User: My target is the 50S ribosomal protein L7ae-like protein, and I have a 93-residue minibinder for it.

Target: MSNEKVMHSSQYVVGLKETLKSLKKGTVSHLVIAQNTEIHLLTNVLLLAYQQEIPIEFSESKETLGKQYGIQVRATVVAHLKPAL

Starting binder: SRIRRYRNWLFLFGKYRDHFRENPNSPEAVRRAVEFALTDIKFRYPGDPIMRRLYRQLLRLRENPGSPDAVEEAIELIIRIRRRIRRHLRAAL

A model of the two together, with the target as the first chain:
């Protein structure tokens, strides 16, 4: 099974602030995190993600993650959102 | 899956270990890494008493993250936890 099909079926947000906000709302379906992000910046995101059993996938770098989502700047994390009800 | 979870934990604990090596006087970093380790791992290894003992040692470290040896203790515990996770990963493959 390809996680990429699930990852592209809904909206997403980019960056630590927006990801943390969405995690607090409980609207995140999964995360993609750039491997070269400083770990201390990720701690609150990781705590909420593991508490909510949210799947995490890693991208090779902030640059690669930005390119994967068509973003002209580097990205630390992308949070895919659950569909609206 | 269990395999992806083990690989993620190995990677994340490696990042925390490297952070401690670069930041030897950081009690906040110790507390945050311990909180991360306690979030879910205790319940993911129910048949491993060694892993349970290691997590209890992390709990003790969380209570005293500013002690003189806390960062070195965190590094040692992380190395031992990663070794146990590698054993679980190998068994699952």
């Amino acid at each position: 099974m390809s996680n990429e099909k699930v990852m592209h079926s809904s909206q997403y947000v980019v960056g630590l602030k927006e990801t943390l906000k969405s995690l607090k709302k409980g609207t995140v379906s999964h995360l993609v995190i750039a491997q070269n992000t400083e770990i201390h910046l990720l701690t609150n995101v990781l705590l909420l993600a593991y508490q909510q059993e949210i799947p995490i996938e890693f991208s090779e770098s902030k640059e690669t993650l930005g390119k994967q989502y068509g973003i002209q700047v580097r990205a630390t994390v992308v949070a895919h959102l659950k569909p609206a009800l | 899956s269990r395999i992806r979870r083990y690989r993620n934990w190995l990677f994340l604990f490696g990042k925390y270990r490297d952070h401690f090596r670069e930041n030897p006087n950081s009690p906040e970093a110790v507390r945050r890494a311990v909180e991360f380790a306690l979030t879910d791992i205790k319940f993911r290894y129910p048949g491993d008493p060694i892993m349970r003992r290691l997590y209890r040692q992390l709990l003790r470290l969380r209570e005293n993250p500013g002690s003189p040896d806390a960062v070195e203790e965190a590094i040692e515990l992380i190395i031992r936890i990663r070794r146990r996770i590698r054993r679980h990963l190998r068994a699952a493959l």

What is the binding site like?

Reply: It centers on a target helix carrying Ile39, His40, Thr43, Leu46, Leu47, Tyr50 and Gln51, flanked by a loop from Gln35 to Glu38 and a strand from Ile56 to Phe58. The binder meets this partly hydrophobic surface with its first two helices. Nothing here is measured in a lab: structures and outcomes alike are computed. Each mutant is compared with the parent, meaning the best design up to that point.

User: My colleague thinks the binder's Tyr16→Arg mutant binds more poorly than the parent. Is that true?

Reply: Yes, it is predicted to bind more poorly. Tyr16, on the binder's first helix, rests against the target's Ile39 and hydrogen-bonds to its Thr43. The mutant has no reliable modelled pose, but a flexible, charged chain is plausibly a poor replacement for a ring here.

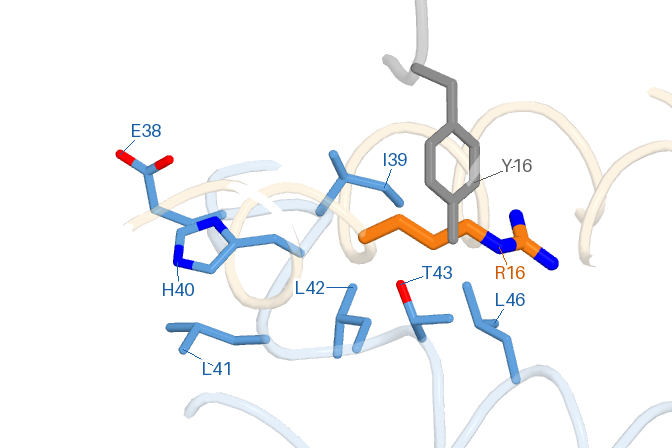
Tyr16→Arg is laid onto the parent's pose, with the old side chain gray, the new one orange, and target residues including Ile39 and Thr43 blue. Only one of the repeated predictions is pictured each time, with dashes for its possible hydrogen bonds; the discussion ignores those that don't recur across predictions.

User: With Glu35→Phe, is binding tightened or loosened?

Reply: Loosened, by the look of the prediction. Glu35, on the binder's second helix, only grazes the target's Leu47. A ring might seem a good partner for leucine, but the mutant cannot be placed with confidence, and that faint original contact does not explain the loss.

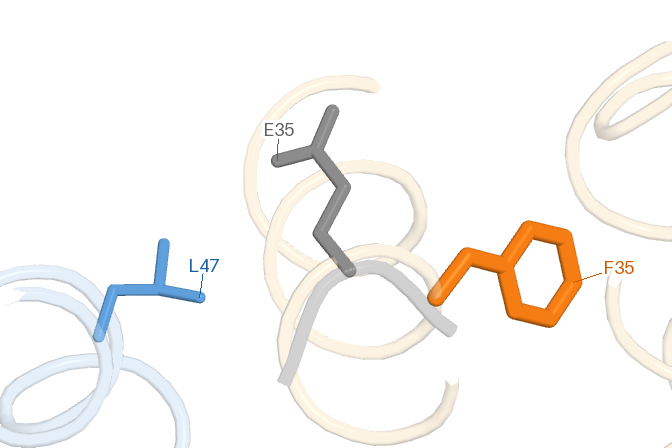
Glu35→Phe is overlaid on the parent's pose beside target Leu47.

User: If Phe11→Trp were made, would binding suffer?

Reply: Yes, predicted binding would suffer. Phe11, on the binder's first helix, lies against the target's Gln35 and Phe58. No dependable arrangement emerges with tryptophan, whose larger ring may not fit between the loop and the strand.

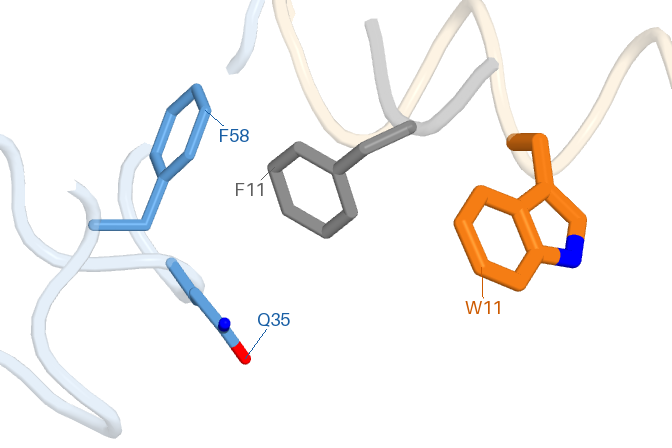
Phe11→Trp is superimposed on the parent's pose with target Gln35 and Phe58.

User: Is my colleague right to expect poorer binding from Arg32→Lys?

Reply: No, computed binding is comparable, and the parent stays. Arg32, on the binder's second helix, touches the target's Thr43 and hydrogen-bonds to its Asn44. Lysine, also long and positive, keeps the contact but loses the hydrogen bond, which suggests that bond contributes little.

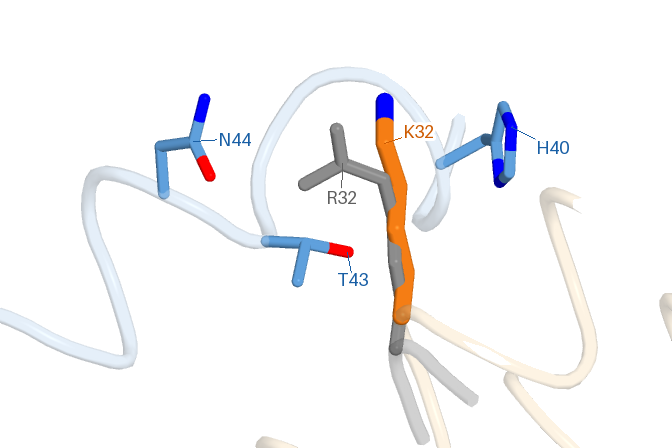
Arg32→Lys is shown with target His40, Thr43 and Asn44.

User: Does Trp9→Asp tighten or loosen binding?

Reply: It loosens it, according to the prediction. Trp9, on the binder's first helix, leans on the target's Tyr50. The aspartate mutant has no trustworthy pose, so this parent may depend on that broad aromatic contact.

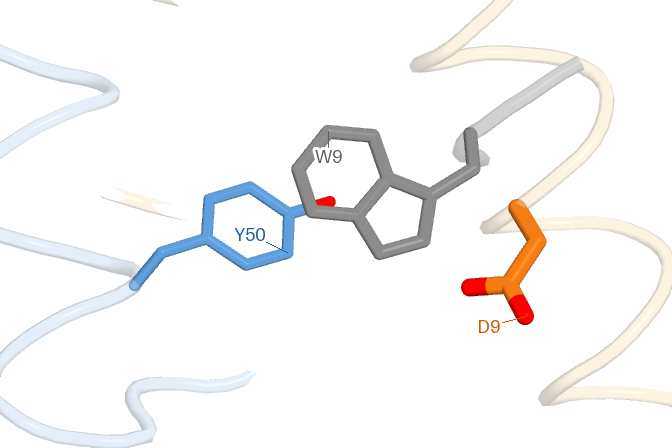
Trp9→Asp is laid onto the parent's pose next to target Tyr50.

User: Would binding suffer with Asn8→Leu?

Reply: Yes, it is expected to. Asn8, on the binder's first helix, hydrogen-bonds to the backbone of target Ile56 and touches Phe58 on the same strand. The mutant's placement is uncertain, but leucine's side chain cannot make that bond, a likely reason for the loss.

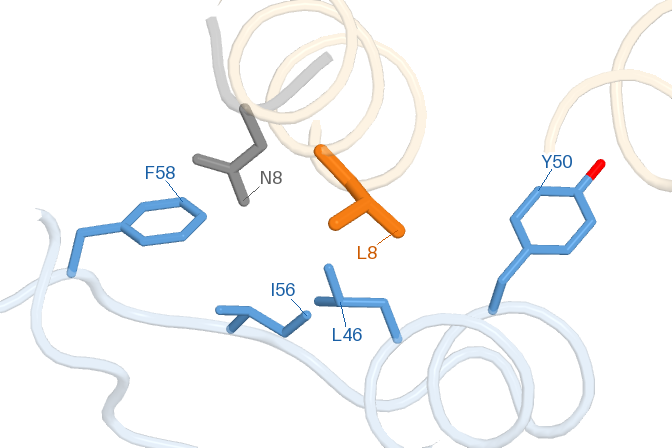
Asn8→Leu appears with target Leu46, Tyr50, Ile56 and Phe58.

User: My colleague suspects Arg32→Gln binds more poorly than the parent. What is your opinion?

Reply: No, it is predicted to bind far more strongly, and it becomes the parent. Glutamine gives up the bond to target Asn44 and stays against Thr43, while also touching target His40 and hydrogen-bonding to its backbone. The binder's Glu35 now settles against target Leu47 too. Since lysine brings no gain, the shorter, neutral amide seems to suit this spot better than a long positive chain.

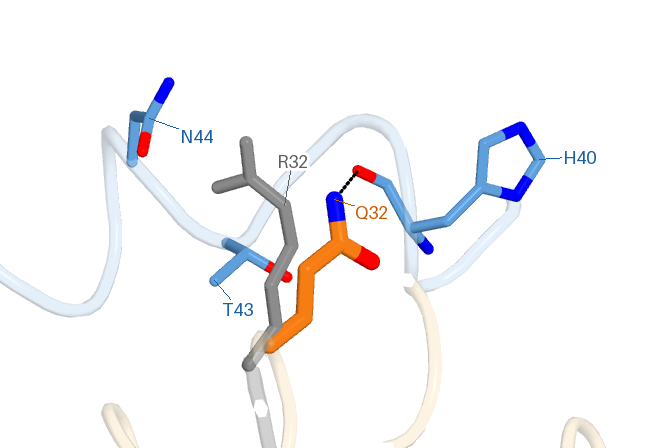
Arg32→Gln is shown among target His40, Thr43 and Asn44.

User: On this parent with Gln32, is binding tightened or loosened by Trp9→Asp?

Reply: Greatly loosened, in the prediction. Removing the binder's tryptophan from target Tyr50 again leaves no convincing pose. Gln32 apparently cannot make up for it, so the parent keeps Trp9.

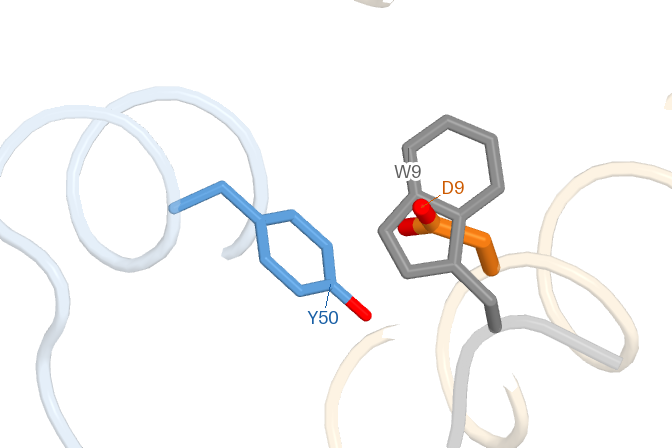
Trp9→Asp is drawn beside target Tyr50.

User: If Asp40→Val were made, would binding suffer?

Reply: No, predicted binding would improve greatly, and the substitution joins Gln32 in the parent. Asp40, on the binder's second helix, lies against target Tyr50, whereas valine makes no consistent target contact. The surroundings shift: binder Gln32 gains a hydrogen bond to target Thr43, binder Phe43 meets target Gln51, and binder Thr39 leaves target Tyr50 and Gln51. Binder Glu22 also comes near the like-charged target Glu38. Removing a carboxylate from beside an aromatic ring may let the helix seat better.

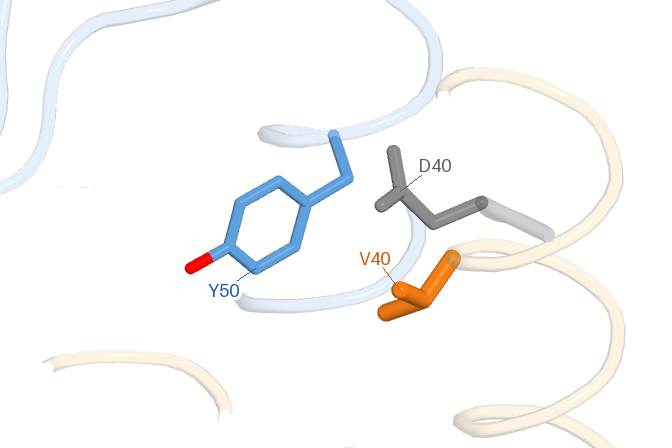
Asp40→Val is shown with target Tyr50.

User: Does Phe36→His bind more poorly, as my colleague believes?

Reply: Yes, far more poorly in the prediction. Phe36, on the binder's second helix, nestles against the target's Leu46 and Tyr50. Histidine yields no reliable pose, probably because a smaller, polar ring serves this hydrophobic patch badly.

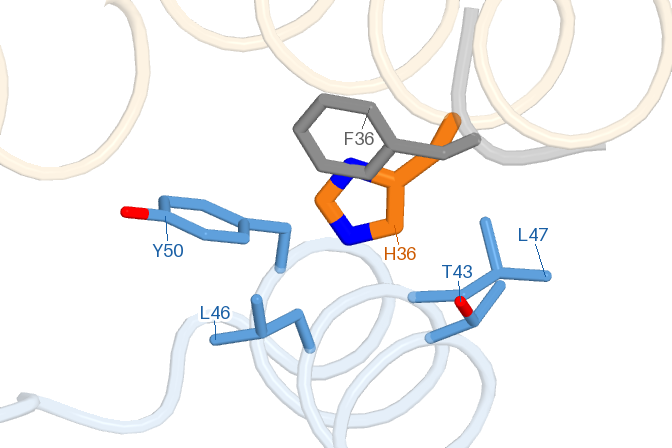
Phe36→His appears with target Thr43, Leu46, Leu47 and Tyr50.

User: With Tyr16→Val, is binding tighter or looser?

Reply: Much looser, as modelled, and the binder's placement becomes uncertain. Valine is hydrophobic, but it is presumably too short to span the target's Ile39 and Thr43 as tyrosine does.

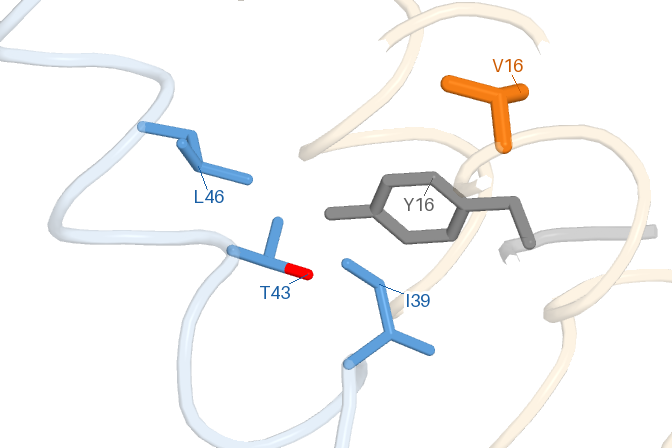
Tyr16→Val is overlaid on the parent's pose near target Ile39, Thr43 and Leu46.

User: Would Phe20→Leu hurt binding?

Reply: No, predicted binding would hold steady, and the parent is unchanged. Neither side chain at this position on the binder's first helix keeps contact with the target. Binder Glu22 is no longer close to target Glu38, with no evident benefit.

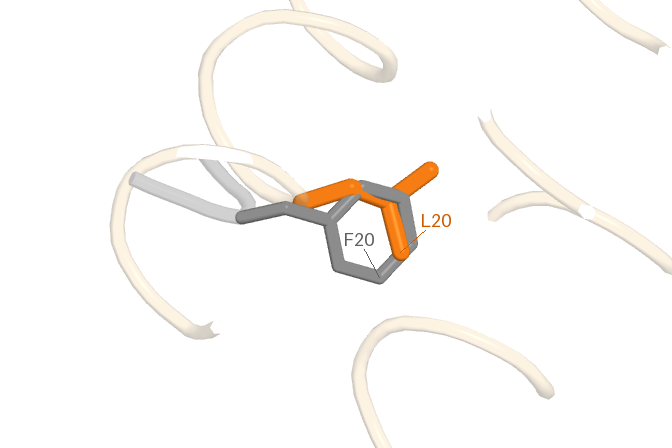
Phe20→Leu is shown with no target residue near enough to draw.

User: My colleague expects Tyr16→Trp to bind more poorly than the parent. Do you agree?

Reply: Yes, computed binding is far weaker. Tryptophan still touches target Ile39 and adds His40, but the hydrogen bond to target Thr43 disappears, as does the one from binder Gln32 to that residue. The bulkier double ring may disturb the fit around Thr43.

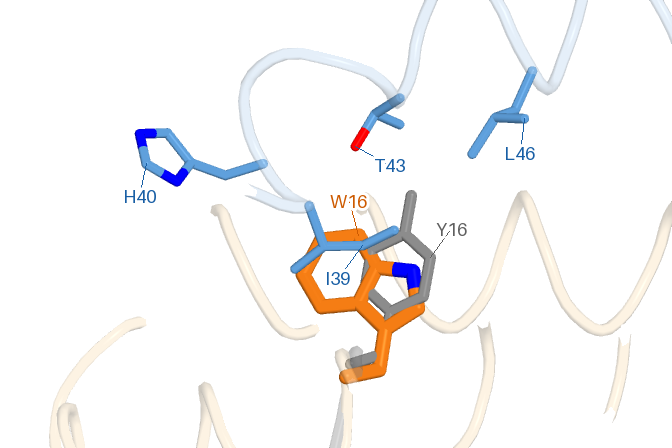
Tyr16→Trp is drawn with target Ile39, His40, Thr43 and Leu46.

User: With Gln32 and Val40 both in the parent, does Trp9→Asp tighten or loosen binding?

Reply: It tightens it in this prediction, and the mutant becomes the parent. Aspartate hydrogen-bonds to target Tyr50 where tryptophan lay against it, and the binder's Val40, Phe43 and Arg44 all close onto that ring. Removing the bulky tryptophan may make room for the second helix. Only Asp40→Val separates this parent from the one where the same substitution fares far worse. Perhaps aspartates at both binder positions, 9 and 40, put too much negative charge around Tyr50.

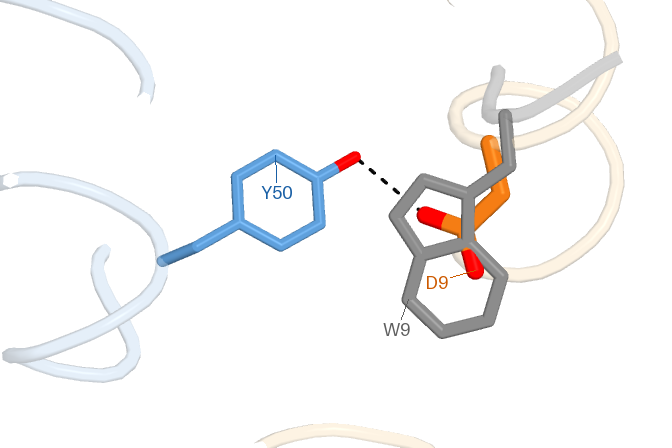
Trp9→Asp appears next to target Tyr50.

User: If Asp9→Val were made next, would binding suffer?

Reply: No, it is expected to hold steady, so the parent keeps Asp9. Valine trades the hydrogen bond for a nonpolar contact with target Tyr50, and binder Phe43 loses touch with that ring. In this setting, modest size may matter more than the bond.

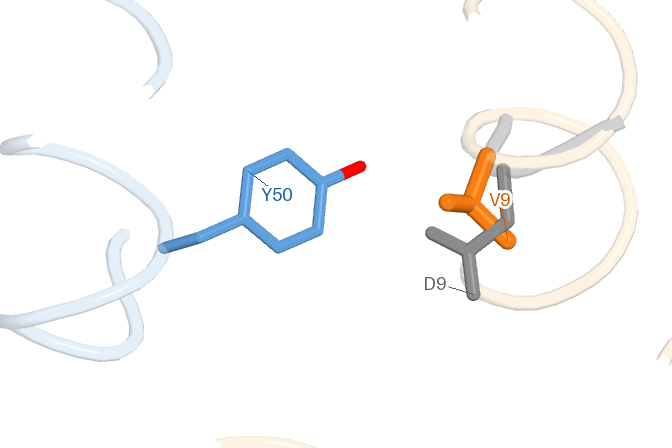
Asp9→Val is shown beside target Tyr50.

User: Is it true, as my colleague thinks, that Tyr16→Phe binds more poorly?

Reply: No, predicted binding is comparable, and the parent keeps Tyr16. Phenylalanine fits against the target's Ile39, Thr43 and Leu46, although Thr43 loses its hydrogen bonds from binder positions 16 and 32. Those bonds therefore look dispensable here. Taken with arginine, valine and tryptophan, this points to the size and shape of a single aromatic ring as what matters.

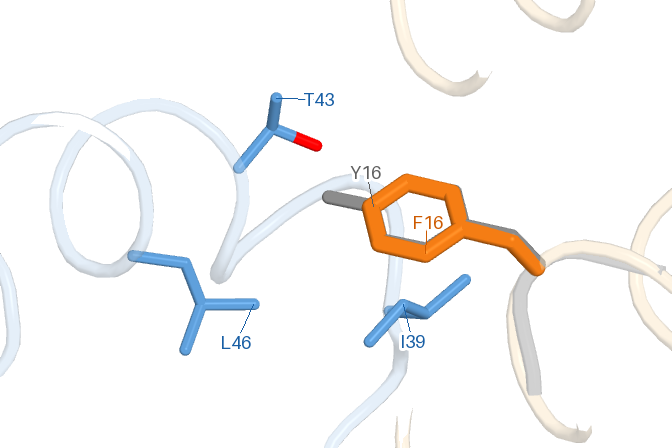
Tyr16→Phe is drawn with target Ile39, Thr43 and Leu46.

User: Which design comes out best overall?

Reply: The Trp9→Asp/Arg32→Gln/Asp40→Val mutant, which has a confidently modelled interface and is predicted to bind far better than the start.

Its sequence: SRIRRYRNDLFLFGKYRDHFRENPNSPEAVRQAVEFALTVIKFRYPGDPIMRRLYRQLLRLRENPGSPDAVEEAIELIIRIRRRIRRHLRAAL

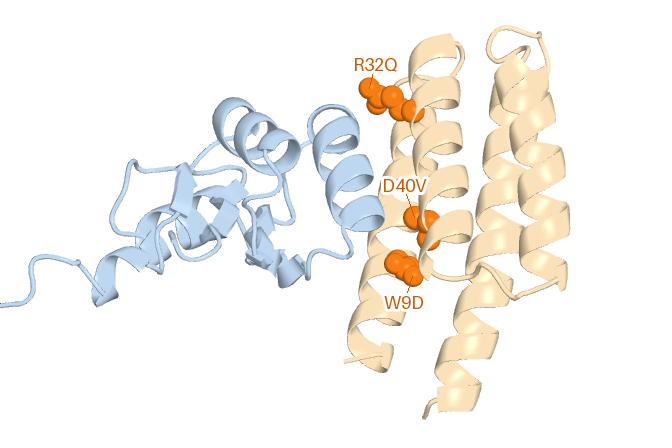
The whole final complex shows the target in pale blue and the binder in pale orange, with Trp9→Asp/Arg32→Gln/Asp40→Val as orange spheres.

User: What does this target want from a binder, then?

Reply: On the binder's first helix, the predictions favor Asn8 bonding to the backbone of the target's strand, Phe11 against target Gln35 and Phe58, and tyrosine or phenylalanine at 16 against target Ile39. The binder's Leu12, Lys15 and His19 also line the interface, though no mutant probes them.

On the second helix, they favor glutamine at 32 reaching the backbone of target His40, phenylalanine at 36 over target Leu46 and Tyr50, and valine rather than aspartate at 40. With those in place, a small aspartate or valine at binder position 9 suits the space beside Tyr50.

They disfavor leucine at binder position 8, tryptophan at 11, phenylalanine at 35, histidine at 36, and arginine, valine or tryptophan at 16. They also disfavor Asp9 while Asp40 remains, so the binder residues surrounding the target's Tyr50 are best chosen together.